Scientist: How does an antibody grip a surface made largely of loops, where charged side chains sit among small hydrophobic patches and exposed backbone? That is the problem at this site on a bacterial RNA-binding S4 domain-containing protein.

The target sequence is: MNENIRIDKWLWAARFFKTRSLACEAIDKGKVKLGGERVKPARNVKPGDKLDIDNGSDEWQVLVLGLSGKREAAPIARTLYEESAASIARRLAEQERRQLFREPGADFKGRPTKRDRRQWDRATGDE

The starting antibody Fv is: VH: QVQLVQSGAEVKKPGASVKVSCKASGYTFTYYPMHWVRQAPGQGLEWMGYIMPLSGSTKYNEKFKGKATMTSDTSASTAYMELSSLRSDDTAVYYCARPGLSAASFEYWGQGTTVTVSS VL: DIVMTQSPSTLSASVGDRVTITCKASQSIDNYLAWYQQKPGKAPKLLISDATKLQSGVPSRFSGSGSGTEFTLTISSLQPDDFATYFCQQYYAILWTFGQGTKLEIK

Backbone model:
Amino acid sequence: MNENIRIDKWLWAARFFKTRSLACEAIDKGKVKLGGERVKPARNVKPGDKLDIDNGSDEWQVLVLGLSGKREAAPIARTLYEESAASIARRLAEQERRQLFREPGADFKGRPTKRDRRQWDRATGDE
Amino acid sequence: QVQLVQSGAEVKKPGASVKVSCKASGYTFTYYPMHWVRQAPGQGLEWMGYIMPLSGSTKYNEKFKGKATMTSDTSASTAYMELSSLRSDDTAVYYCARPGLSAASFEYWGQGTTVTVSS
Amino acid sequence: DIVMTQSPSTLSASVGDRVTITCKASQSIDNYLAWYQQKPGKAPKLLISDATKLQSGVPSRFSGSGSGTEFTLTISSLQPDDFATYFCQQYYAILWTFGQGTKLEIK
């Protein structure tokens, strides 16, 4: 059996892109780097490869842990990689910022001010 | 062809430990997780956990956390599972299993290692 | 935890019979379901993945159906080699869980 898995297929299987075509498109646009370098969609991946992925909604930095040619449910797909601590921290901070801007706006029916955001940032210590 | 060959049967006293091995061949050992599944006598199958051989990263069924320790030796293409503080209810057949490339289901299984814990 | 419940627990049948084994999941698992056959003293053998996809080398008399929460393994015409215990297994969530098994016995 051929153990080779193309990076475009792997990205789809790991659920970074909803379709293989979107994965290919992102790779062609330089949104995916392997070891810091642009790659072609047909490039094979292996465990130990480090990927930088911009999937449009988030930026990810991951270590490939395993191979799959099948797109499984999200909990299983997440076992194929390990996200770096820096990548996790960055995504969680962005998620928290989005929630805080909603909550302050809802209470006062307006957008949070620069002052409100500055005070929030100091209280959490993130950003 | 993929093969998973496990170590032989063990008979242990309560309180002892045992280390079961699973030697892999016919594929690139670091490319796939190795899972462990137990089957108590006359009972069904129960997933215990997995190890990712390259990184050493593990995931345990909470039921077996503290009981089982999974390791691997990539130079020997061998996965290990150590069971500590054995009790009579740890008596079971223990399998190593590997998922296929096309699905997360367990396509390959070791022959099983019977561990018997008796006083 | 996703609980997988098989029925029946034991099924008696004769060579040539058509048999059906049911597996129910406690929540939707889409089609992330496998069926295994296990003979005494042997490791489980994967028969079907993704609820319906027959593994290479498995006889065509085996078929799987279902999605969501209810799944069926069917053997269209039993052969002597088919007397074994059958397990379903979900791989939708990390805590992989198996059904309790169905023992298929010769009548």

Colleague: It has to cover the hydrophobic patches while leaving polar groups with partners or access to water. All the structures and binding outcomes here are computed, not measured. Numbering runs sequentially along each chain, and each design is compared with the parent sequence, meaning the best one so far.

Scientist: Tell me whether the VH Y31K design is predicted to gain or lose affinity.

Colleague: It loses predicted affinity. In CDR-H1, Y31 rests against target E3, K46, P47 and L67, and its backbone hydrogen-bonds to that of L67. With lysine, no reliable bound arrangement emerges. A flexible, charged chain is probably a poor substitute for a broad ring, especially beside the target's positive K46. Tyrosine stays.

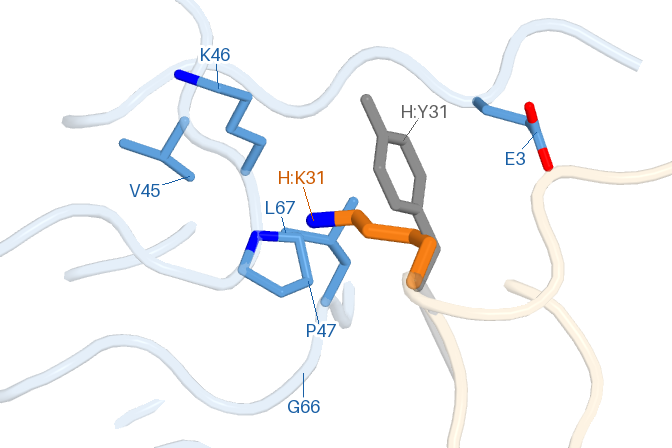
VH Y31K is overlaid on the parent pose near target E3, K46, P47 and L67, with the old side chain gray, the new one orange and target residues blue. Dashes in these pictures mark polar contacts in a single prediction; the text counts only contacts that most of the models share.

Scientist: Quick sanity check on VH L54Y: gain, loss, or wash?

Colleague: A predicted gain. Leucine at this CDR-H2 position touches target P47, while tyrosine covers both P47 and G48. Aromatic rings sit well against proline and the exposed backbone of glycine, which may explain the benefit. VH L101 loses its contact with target L67, but the design still comes out ahead and becomes the parent sequence.

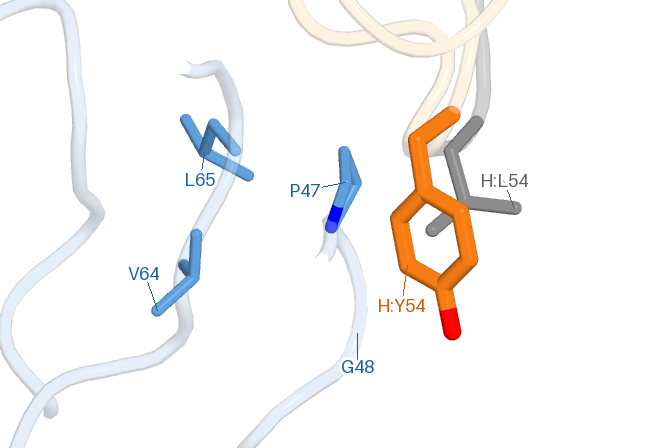
VH L54Y is shown with target P47, G48, V64 and L65.

Scientist: If we swap in VL A93F, does the binder hold onto the target any differently?

Colleague: Yes, its modelled hold weakens. A93 in CDR-L3 only grazes target I76. Phenylalanine lies against target P75, and VL Y32 picks up a hydrogen bond to the backbone of target R71. Those added contacts don't explain the loss. The parent sequence keeps alanine.

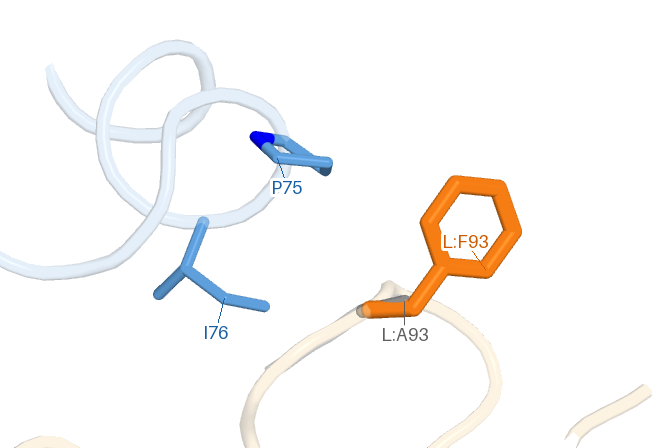
VL A93F is shown near target P75 and I76, with the parent binder overlaid on the new pose.

Scientist: Is binding to the target preserved in the VH L101W design?

Colleague: No, predicted binding is greatly reduced. L101 in CDR-H3 nestles against target I5 and S68 and makes a backbone-to-backbone hydrogen bond with G69. The tryptophan design cannot be placed on the target with confidence. My inference is that the indole is too bulky for that space and disturbs the backbone pairing, so leucine remains.

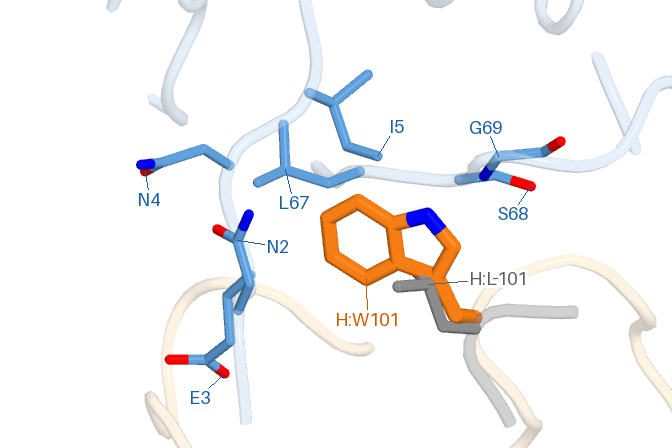
VH L101W is overlaid on the parent pose near target I5, L67, S68 and G69.

Scientist: Which direction does the affinity move with VH S102P?

Colleague: Sharply downward, in the prediction. S102 in CDR-H3 merely brushes target K70, yet proline leaves no dependable model of the complex. Proline restricts the backbone and removes its amide hydrogen, so it may distort the loop just where VH L101 pairs with target G69. That replacement is dropped.

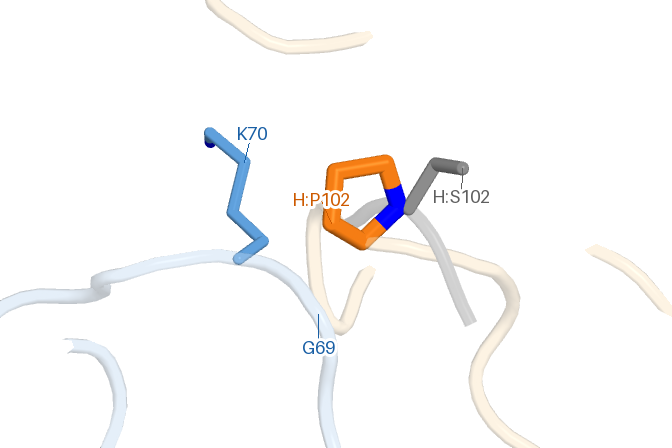
VH S102P is overlaid on the parent pose beside target G69 and K70.

Scientist: Tell me whether VH M52D gains or loses affinity for the target.

Colleague: It is predicted to lose a great deal. In the parent sequence, M52 of CDR-H2 leans on target L65, whereas with aspartate the binding geometry is uncertain. A short carboxylate is costly to strip of water, and a leucine offers it nothing in return, which is a plausible cause. Methionine is retained.

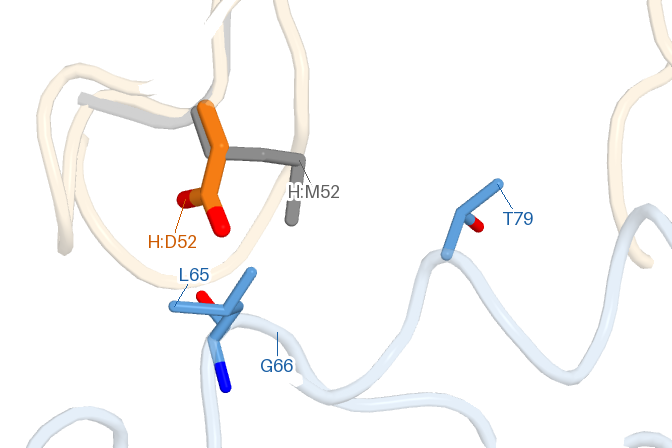
VH M52D is overlaid on the parent pose near target L65, G66 and T79.

Scientist: A quick check on VH A103S: gain, loss, or wash?

Colleague: A computed gain. Alanine and serine at this CDR-H3 position both just skim target K70 and E72, so the local contacts don't account for it. Elsewhere, VL Y32 gains a hydrogen bond to the backbone of target R71. That could help, but the same bond appears with VL A93F, so it is no guarantee of improvement. S103 joins Y54 in the parent sequence's VH.

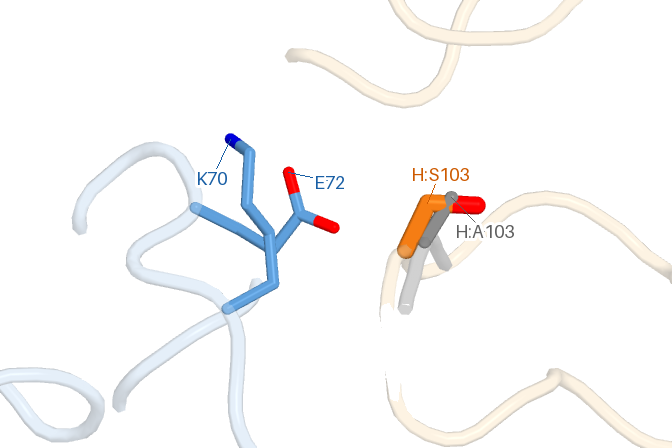
VH A103S is shown with target K70 and E72.

Scientist: If we swap in VL W96Y, does the hold change?

Colleague: Not really; it is expected to be about the same. Tryptophan and tyrosine at this CDR-L3 position each contact target I76, suggesting that the smaller ring supplies enough hydrophobic surface. With no clear advantage to the replacement, tryptophan stays.

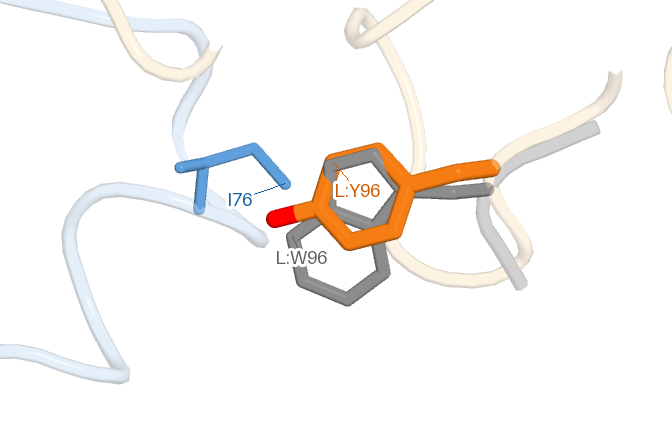
VL W96Y is shown beside target I76.

Scientist: Is binding preserved with VL D50P?

Colleague: No, it is predicted to fall. D50 in CDR-L2 forms a salt bridge with target K70, although it also lies near the like-charged E72. Proline makes no lasting contact with the target, and VH L101 loses its packing against target I5. The salt bridge seems worth the nearby repulsion, though proline's effect on the backbone could also contribute. Aspartate is kept.

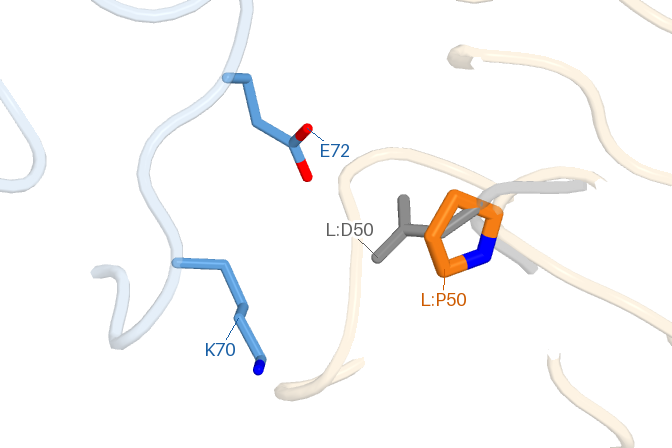
VL D50P is shown with target K70 and E72.

Scientist: Which way does the affinity move with VH T28N?

Colleague: Predicted affinity essentially stays put. T28 in CDR-H1 hydrogen-bonds to target E3 through both backbone and side chain. Asparagine keeps that bonding and adds some packing against E3, without evident benefit. Either small polar residue appears to serve, and threonine remains.

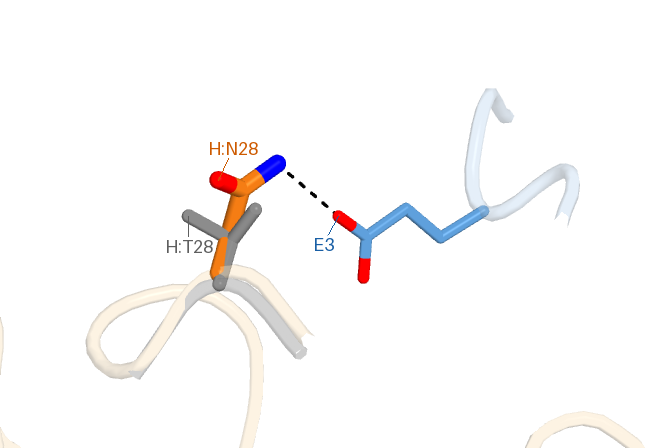
VH T28N is shown beside target E3.

Scientist: Tell me whether the VH Y31V design gains or loses affinity.

Colleague: It loses heavily in the prediction. Tyrosine spans target E3, K46, P47 and L67, while the valine design yields no trustworthy placement. Valine is hydrophobic but short and branched. Since lysine also does worse, I infer that this spot favors the reach and flat face of the ring. The parent sequence is unchanged.

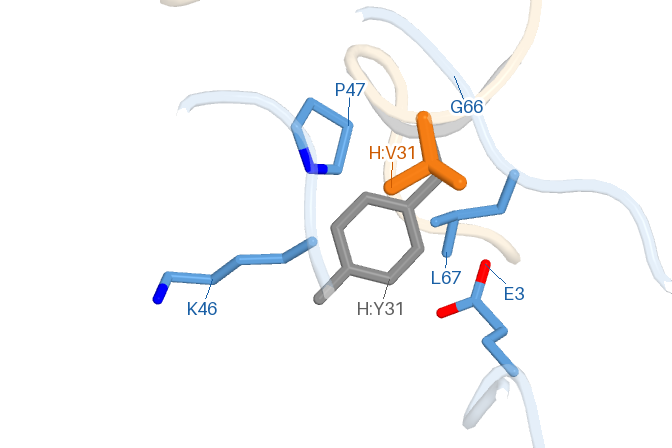
VH Y31V is overlaid on the parent pose near target E3, K46, P47 and L67.

Scientist: And VH S102E: gain, loss, or wash?

Colleague: A gain in predicted affinity. Where serine hardly reaches target K70, glutamate forms a salt bridge with K9, on a target helix, and lies against target G69. VH Y32 also gains a hydrogen bond to target E3. Glutamate probably reaches a charge that serine cannot, without constraining the loop as proline would. E102 is carried into the parent sequence.

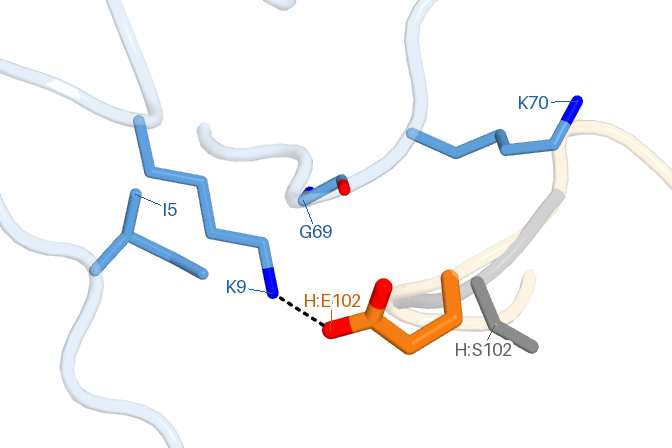
VH S102E is shown with target I5, K9, G69 and K70.

Scientist: If we swap in VH T30Q, does the binder hold on any differently?

Colleague: Yes, it is predicted to hold less well. Threonine and glutamine at this CDR-H1 position both make only glancing contact with target P47 and L65, so the contacts leave the loss unexplained. Threonine stays.

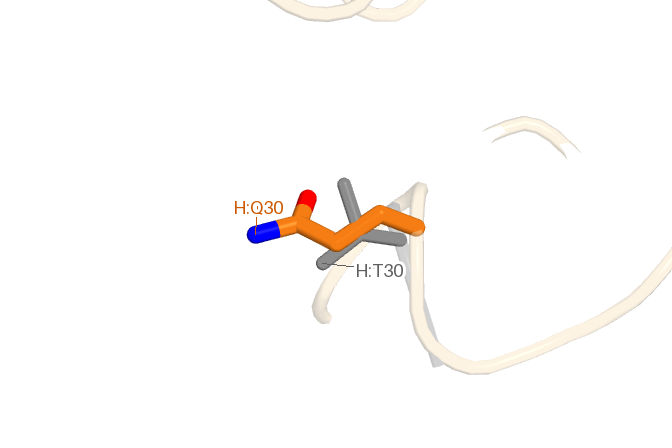
VH T30Q is shown with no target residue close enough to be drawn.

Scientist: Is binding preserved in the VL I94V design?

Colleague: Yes, predicted binding is essentially preserved. I94 in CDR-L3 touches target P75 and I76, while the shorter valine reaches only P75. The I76 contact may be dispensable because VL W96 also covers that residue. The parent sequence keeps isoleucine.

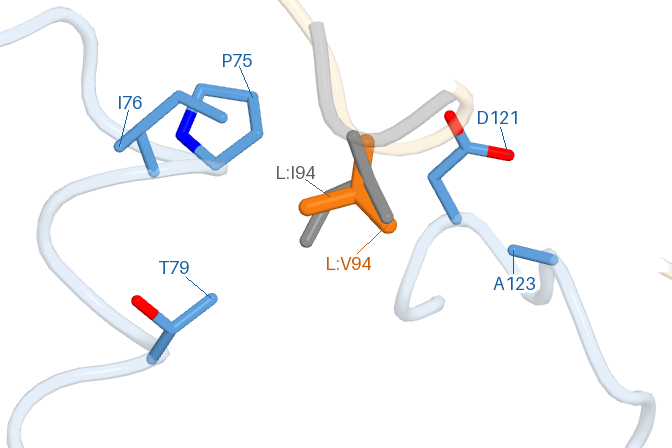
VL I94V is shown with target P75, I76 and T79.

Scientist: Which design comes out best overall?

Colleague: The one carrying VH L54Y, S102E and A103S. Its predicted binding is far better than that of the starting design, and its interface is modelled with confidence.

Its sequence is: VH: QVQLVQSGAEVKKPGASVKVSCKASGYTFTYYPMHWVRQAPGQGLEWMGYIMPYSGSTKYNEKFKGKATMTSDTSASTAYMELSSLRSDDTAVYYCARPGLESASFEYWGQGTTVTVSS VL: DIVMTQSPSTLSASVGDRVTITCKASQSIDNYLAWYQQKPGKAPKLLISDATKLQSGVPSRFSGSGSGTEFTLTISSLQPDDFATYFCQQYYAILWTFGQGTKLEIK

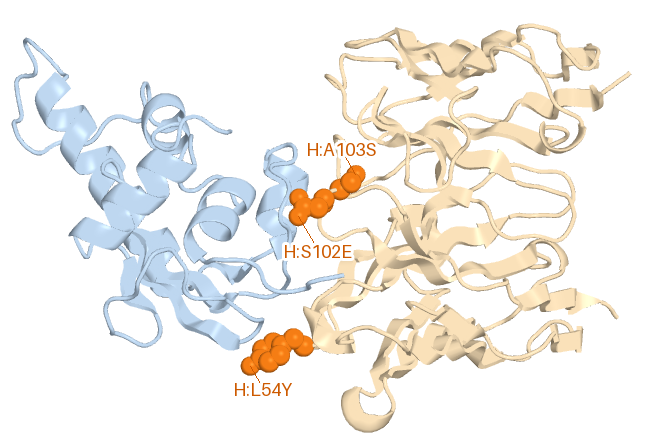
The whole final complex is shown with the target pale blue, the binder pale orange and the side chains changed by VH L54Y, S102E and A103S as orange spheres.

Scientist: So what does this target want from a binder?

Colleague: The predictions favor aromatic rings around target P47, supplied by VH Y31 and Y54, and a leucine at VH 101 against target I5 and S68. Backbone hydrogen bonds from VH Y31 and L101 secure the target loop at L67 and G69. Acidic side chains are favored where they can reach a lysine, VH E102 for target K9 and VL D50 for target K70. Serine is preferred to alanine at VH 103, for unclear reasons.

VL Y32, Y91 and Y92 cover target E72 and A73, though no replacement tests them. There is some latitude elsewhere: threonine or asparagine at VH 28, isoleucine or valine at VL 94, and tryptophan or tyrosine at VL 96.

The predictions argue against losing the ring at VH 31, putting aspartate at VH 52, adding aromatic bulk at VH 101 or VL 93, and placing proline at VH 102 or VL 50. They also disfavor glutamine at VH 30, so even a position that scarcely meets the target should not be assumed free to change.